Student: A phenylalanine sits on a strand of this target, the septation regulator SpoVG, just past a glycine-containing loop. What does an 82-residue minibinder make of that surface?

The target sequence: MTITDIKIRKLIDEGKVRAVVSVTFDDSLVCHDIRVIAGEQREFIATPSRRTSDGTFIDIVHPINSAFRTFLEESVLKAYHEELDRRSQQQAPGE

The starting binder: GPEDEENLEILQVGFNDITRGEYYSEAQLSEFAAFIKKNIEIFKEAVKLQGGDKAYEKLLAVAKKKGNKELYDVVKKVRAQQ

Folding the sequences together gives this model.
């Protein structure tokens, strides 16, 4: 399974959620609502979840092995930082 | 409030991720421990929703199996407050 597109849907500049991301797999399946989280020790991702009627959260889409979880997380965080860099490079120089 | 709901979601998804077996790294465990330390009352609510004392036992077992002292100590401390 490969990642064929990553789209940063939103950048959020305050709070714990810093981005909302869509990831396309094998040019065939898109997963929406992957989030970049500013953790205490590191940035990480949260995959989509749903709040149940009893107040718990269940995963809608999630990795089922550590190799893929690491690959997905690293790919999304790379895309997030590339977008932050692109945004900063578009600011006017010399202030 | 909305921030509490977001933190509750993060803690419950993290609980699920960690307790599903081989889905975690040392960095994930240490981040989860640090998140608990900053959100102790919301973590107590997450534990209640995940089965109470059984949820504590699952987290302690993972922390012990992986030798993560930070996670073990914070979960044990919070459990003692219940």
């Amino acid at each position: 399974m490969t990642i064929t597109d990553i789209k940063i849907r939103k950048l959020i500049d305050e709070g714990k959620v810093r981005a909302v991301v869509s990831v396309t797999f094998d040019d065939s399946l898109v997963c929406h609502d992957i989030r970049v989280i500013a953790g205490e020790q590191r940035e990480f991702i949260a995959t989509p979840s749903r709040r149940t009627s009893d107040g718990t959260f269940i995963d809608i889409v999630h990795p089922i092995n550590s190799a893929f979880r690491t690959f997905l997380e690293e790919s999304v965080l790379k895309a997030y930082h590339e977008e932050l860099d692109r945004r900063s490079q578009q600011q006017a120089p010399g202030e | 409030g909305p921030e509490d709901e977001e933190n509750l979601e993060i803690l419950q998804v993290g609980f699920n991720d960690i307790t599903r077996g081989e889905y975690y790294s040392e960095a994930q465990l240490s981040e989860f421990a640090a998140f608990i330390k900053k959100n102790i009352e919301i973590f107590k609510e997450a534990v209640k929703l995940q089965g109470g004392d059984k949820a504590y036992e699952k987290l302690l077992a993972v922390a012990k199996k992986k030798g993560n002292k930070e996670l073990y100590d914070v979960v044990k401390k919070v459990r003692a407050q219940q």

Tutor: That residue is target Phe44, touched by the binder's first two helices. Every structure and outcome here comes from a model, so each is plausible but unconfirmed. Each mutant is compared with its parent, the best binder so far.

Student: What does R20W+K38R do?

Tutor: It is predicted to weaken binding greatly, leaving no reliable pose. Binder Arg20, in helix 1, forms a salt bridge with target Asp59 that tryptophan cannot make. That may matter, but binder Lys38, in helix 2 against target Glu40, changes too.

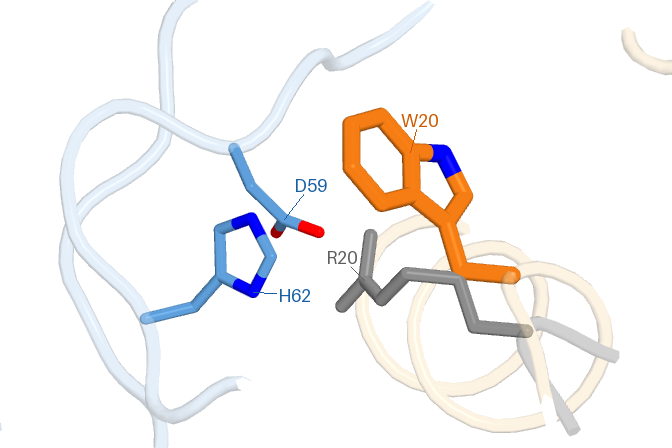
R20W near target Asp59 and His62, with the old side chain gray, the new one orange and target residues blue. These views use one predicted model apiece and draw its polar contacts as dashes; the discussion ignores those that don't recur across predictions.

Student: And V13H, in helix 1?

Tutor: Computed binding goes up, making this the parent. Valine only grazes the target, whereas histidine rests on target Ala46 and hydrogen-bonds to Asp59. Its longer, polar side chain probably bridges a gap.

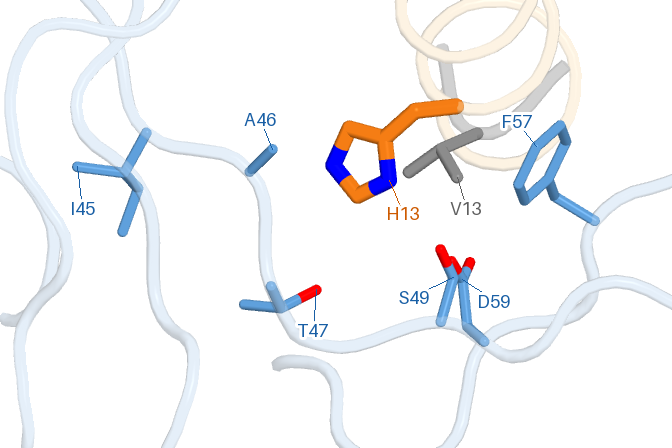
V13H with target Ala46 and Asp59.

Student: What about H13Y+E31L+Q50D?

Tutor: This is expected to be a far weaker binder, with no dependable pose. Binder Glu31, in helix 2, hydrogen-bonds to the backbone of target Glu40, Gln41 and Arg42, which leucine's side chain cannot do. Losing His13 could also contribute, while binder Gln50 hardly reaches the target.

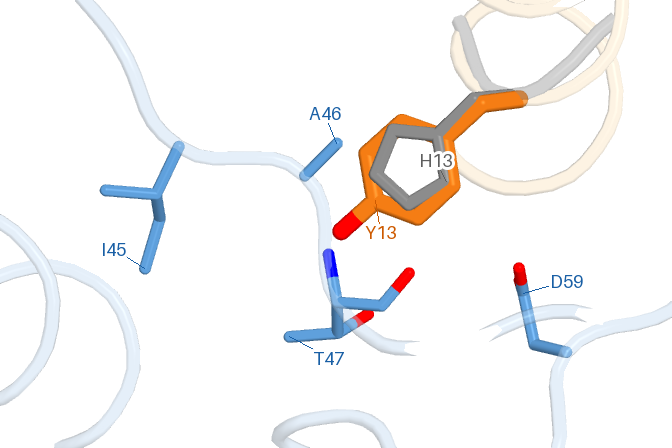
H13Y laid onto the parent's pose, near target Ala46 and Asp59.

Student: How does E31H+E70R fare?

Tutor: The calculation strongly disfavors it and finds no convincing pose. Binder Glu70, in helix 5, only brushes target Gln41, so suspicion falls on losing Glu31's grip on that loop, though neither substitution is isolated.

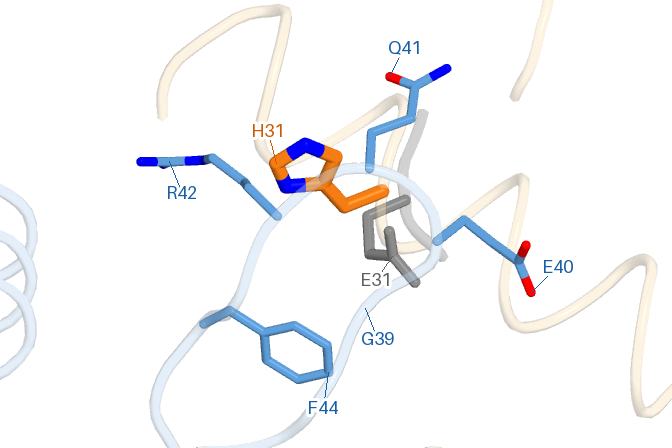
E31H beside target Gly39 to Arg42 and Phe44.

Student: And E9R+E22L+Y24D?

Tutor: It is predicted to strengthen binding and becomes the parent. In the binder's loop, Leu22 settles against target Ile64 and Asn65, where glutamate had no lasting contact, and Asp24 stays clear. In helix 1, Arg9 trades a salt bridge with target Arg35 for a like-charge approach, but adds a hydrogen bond to Ser49's backbone. Leucine's nonpolar contact is a plausible source of the gain.

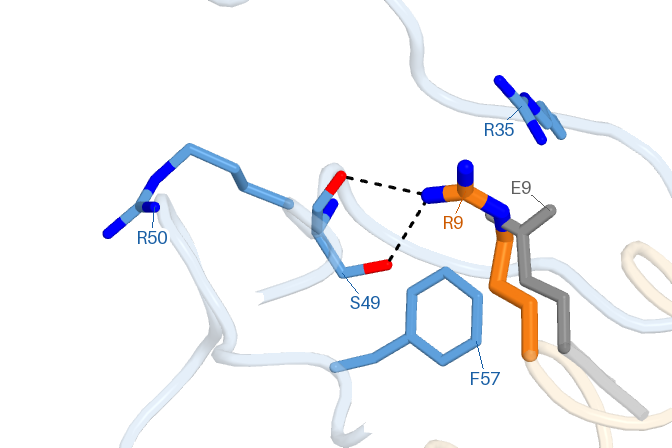
E9R among target Arg35, Ser49 and Phe57.

Student: What happens with G14V+Q50L?

Tutor: Computed binding rises, and both are carried forward. Binder Val14 gives helix 1 a nonpolar side chain against target Phe44, which glycine cannot offer. Position 50, in helix 3, has no steady contact either way, so valine seems the likelier contributor.

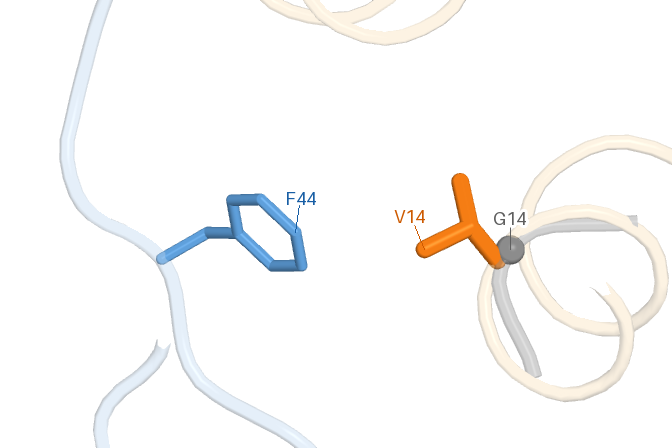
G14V beside target Phe44.

Student: And E5R+S30V?

Tutor: That is expected to be a weaker binder. Arg5, in helix 1, brings positive charge close to target Arg51, probably a worse match than glutamate. Binder position 30 only skims target Gln41, before and after.

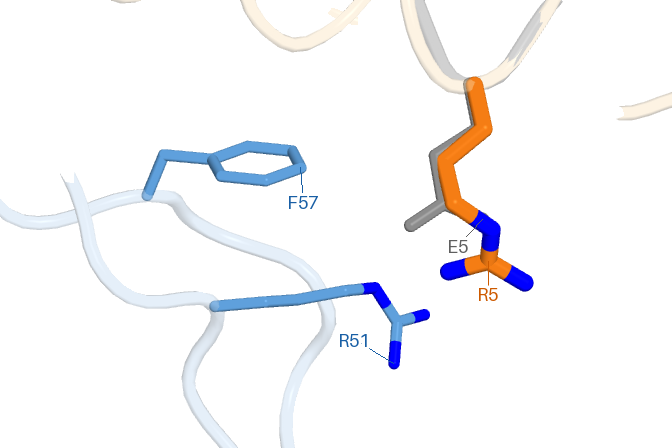
E5R near target Arg51 and Phe57.

Student: What about L22M?

Tutor: Computed binding is essentially unchanged, so leucine stays. Methionine lies against the same target residues, Ile64 and Asn65, suggesting that either nonpolar chain serves.

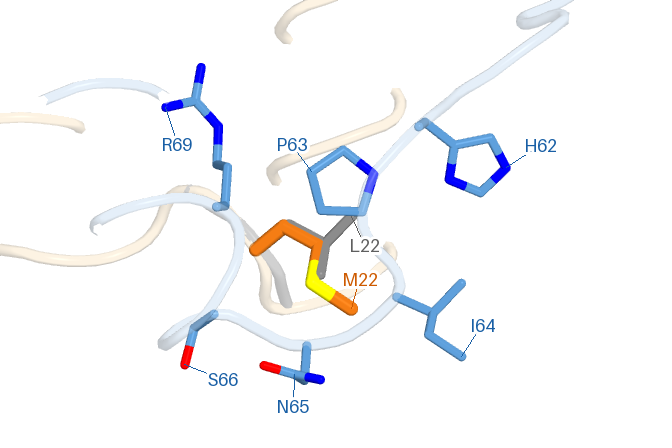
L22M alongside target Ile64 and Asn65.

Student: How about I18V+N39E?

Tutor: The calculation favors it, giving a new parent. Asn39, in a binder loop, scarcely meets target Lys16, but glutamate forms a salt bridge with it. That pairing probably helps, since binder position 18 has no steady target contact with either side chain.

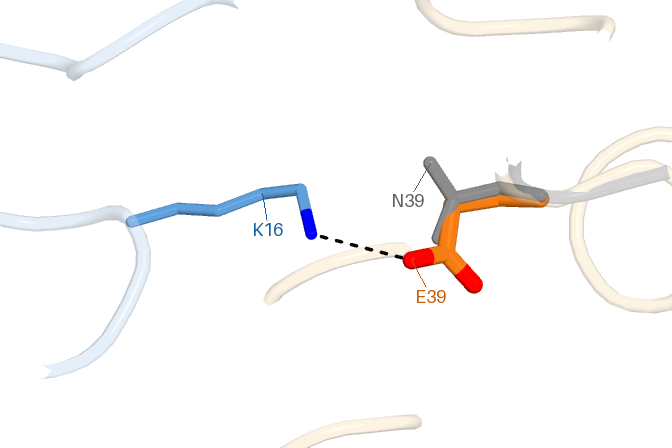
N39E beside target Lys16.

Student: And H13W+E31N?

Tutor: It is predicted to weaken binding. Binder Trp13 still touches target Ala46 and hydrogen-bonds to Thr47's backbone. Asn31 keeps the hydrogen bonds to the target loop but loses packing, including on Gly39 and Phe44. The shorter chain may fill that spot less well, though tryptophan could share the blame.

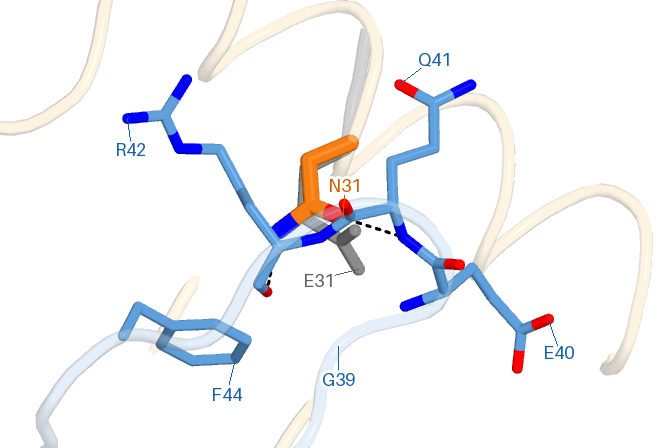
E31N with target Gly39 to Arg42 and Phe44.

Student: What does K38A do?

Tutor: Predicted binding holds about level, and the parent stays. Alanine touches target Glu40 as lysine does, so the positive charge appears dispensable.

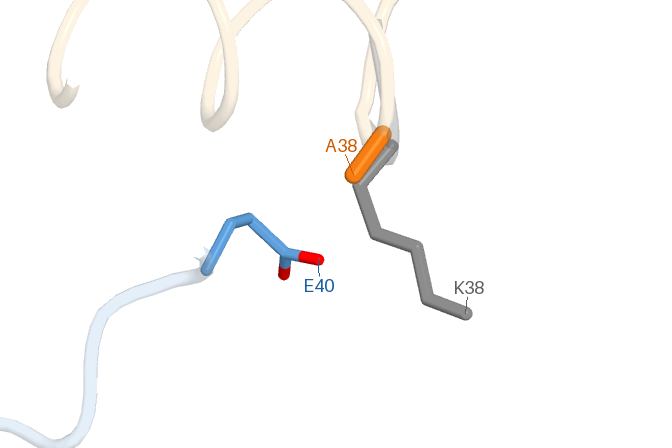
K38A beside target Glu40.

Student: And R9E+H13I+L22E?

Tutor: Computed binding goes down. Binder Glu9 restores the salt bridge with target Arg35, but Ile13 gives up histidine's packing on target Ala46 and Thr47. Binder Glu22 hydrogen-bonds to target His62 and keeps Ile64, while losing Pro63 and Asn65. The lost packing may outweigh the polar gains.

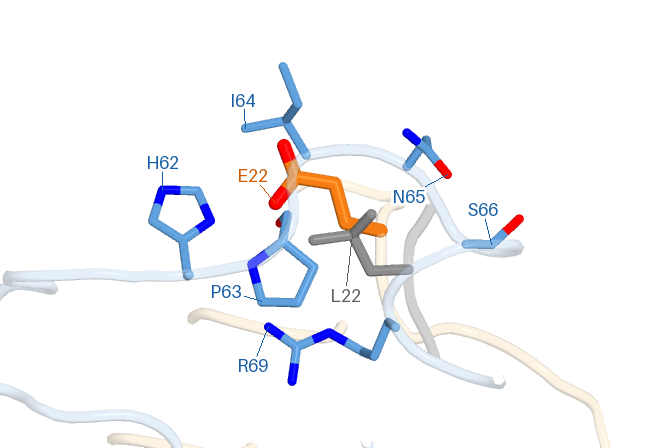
L22E near target His62, Pro63, Ile64 and Asn65.

Student: What about E6R+F35Y?

Tutor: The calculation has no clear preference, so neither is kept. In helix 2, Tyr35 touches target Lys16 and Phe44 just as phenylalanine does. In helix 1, Arg6 forfeits glutamate's salt bridge with target Arg35, and the contacts don't explain why that shows no cost.

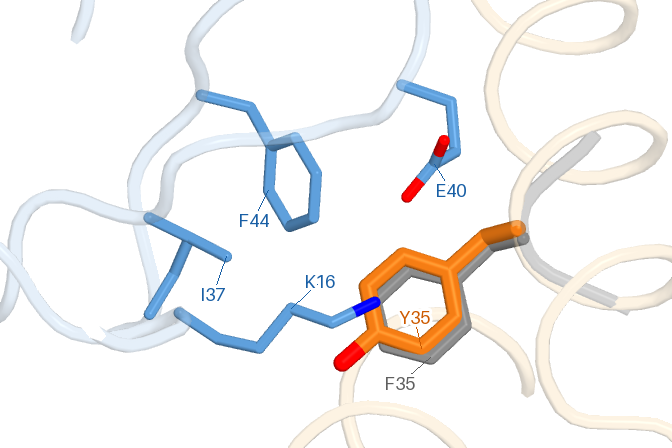
F35Y with target Lys16 and Phe44.

Student: How does Y23H+E39A fare?

Tutor: It is expected to be a much weaker binder, without a trustworthy pose. Tyr23, in the binder's loop, lies against target Phe44 and Arg69, and histidine may suit that spot poorly. Alanine also removes the salt bridge to target Lys16, so the cause is uncertain.

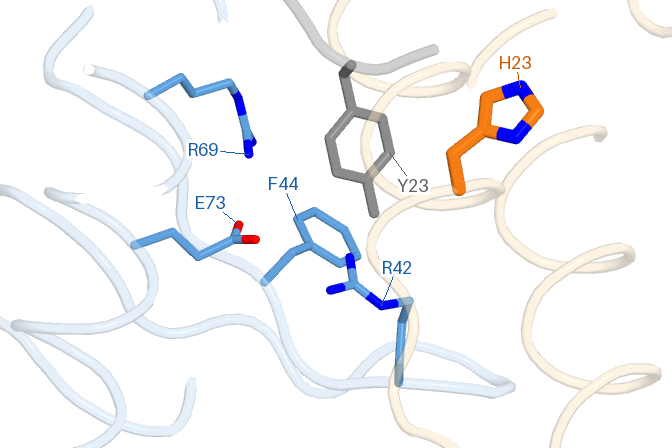
Y23H laid onto the parent's pose, near target Phe44 and Arg69.

Student: And N7D+R9E+K38S?

Tutor: Computed binding barely moves, and the parent stands. In helix 1, Asp7 and Glu9 form salt bridges with target Lys16 and Arg35, while binder Ser38 hydrogen-bonds to target Glu40. Losses elsewhere, including binder Phe35's contact with target Phe44, may offset these gains.

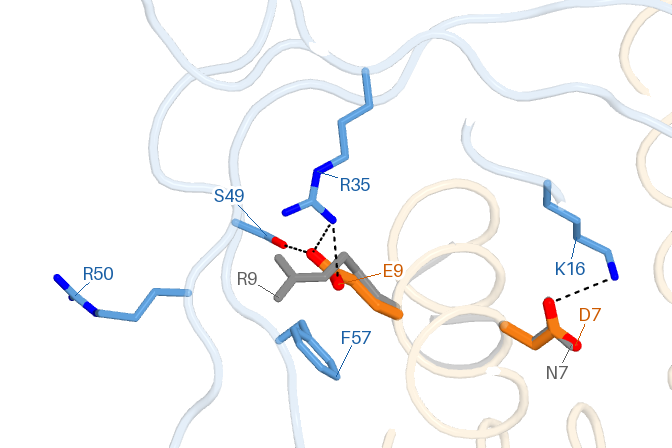
R9E and N7D near target Arg35, Ser49 and Lys16.

Student: What about R20N+L22S?

Tutor: The calculation disfavors it. Binder Asn20 loses the salt bridge with target Asp59. Binder Ser22 touches target Asn65 and Arg69 but leaves Pro63 and Ile64, nonpolar residues that should suit leucine better. Either loss could be responsible.

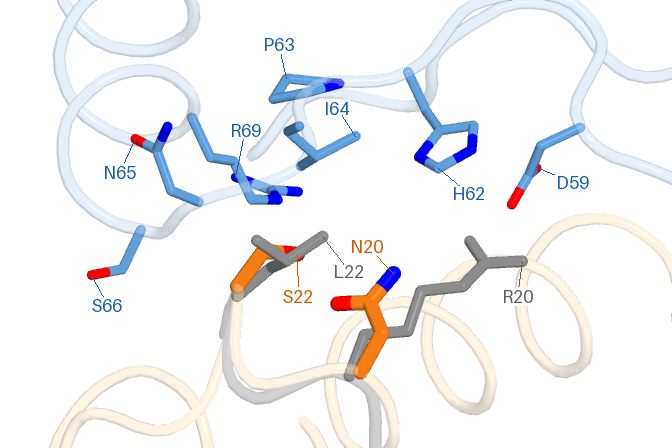
L22S and R20N near target Asp59, Pro63, Ile64 and Asn65.

Student: And Y23M+F35M+K38A?

Tutor: It is expected to be a stronger binder and becomes the parent. Binder Met23 keeps target Arg69 but leaves Phe44, while binder Met35 keeps Phe44 but leaves target Lys16. K38A alone is neutral, which points toward the methionines, although the contacts don't explain the gain.

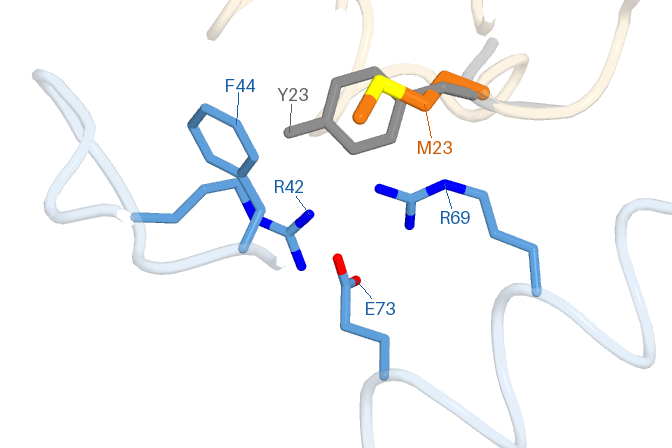
Y23M near target Phe44 and Arg69.

Student: What does R9F+S30L+E31H do?

Tutor: It is predicted to weaken binding. Binder Phe9 lies against target Ala46 and Phe57 but loses the hydrogen bonds to Ser49, and binder Leu30 makes no steady contact. His31 reaches the target backbone at Glu40 and Gln41 but no longer at Arg42. Those missing hydrogen bonds may account for the drop.

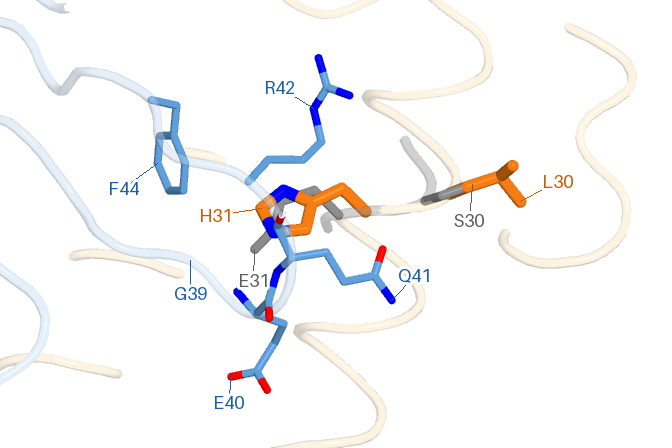
E31H and S30L near target Glu40, Gln41 and Arg42.

Student: Which design comes out best overall?

Tutor: The one carrying E9R+V13H+G14V+I18V+E22L+Y23M+Y24D+F35M+K38A+N39E+Q50L. It is expected to be a far stronger binder than the start, and its interface is predicted with confidence.

Its sequence: GPEDEENLRILQHVFNDVTRGLMDSEAQLSEFAAMIKAEIEIFKEAVKLLGGDKAYEKLLAVAKKKGNKELYDVVKKVRAQQ

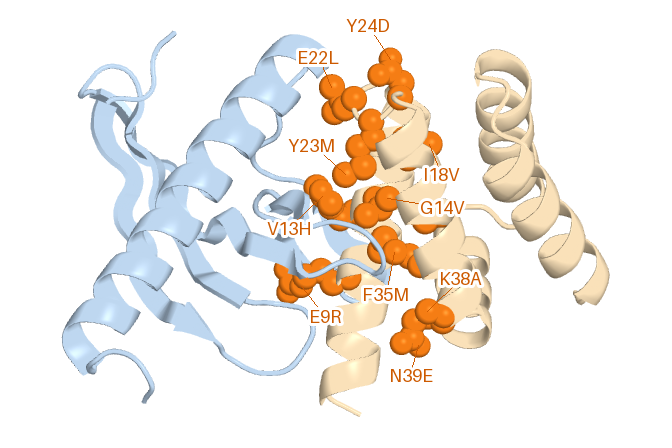
The final complex, target pale blue and binder pale orange, with side chains that differ from the start as orange spheres.

Student: So what does this target want from a binder?

Tutor: The predictions favor nonpolar side chains around target Phe44, from binder positions 10, 14 and 35, and leucine or methionine at 22 against target Ile64. They favor histidine at binder position 13 beside target Ala46, and glutamate at 31 holding the backbone of target Glu40 to Arg42. Binder Arg20 pairs with target Asp59, and binder Glu5, Asp17 and Glu39 with target Arg51, Arg69 and Lys16. Binder position 38 tolerates alanine, and position 9 appears to accept either charge.

The calculation disfavors mutants that replace Glu31 or Arg20, put arginine at 5, or return position 22 to a polar residue. Those substitutions all come with others, so each warning remains an inference.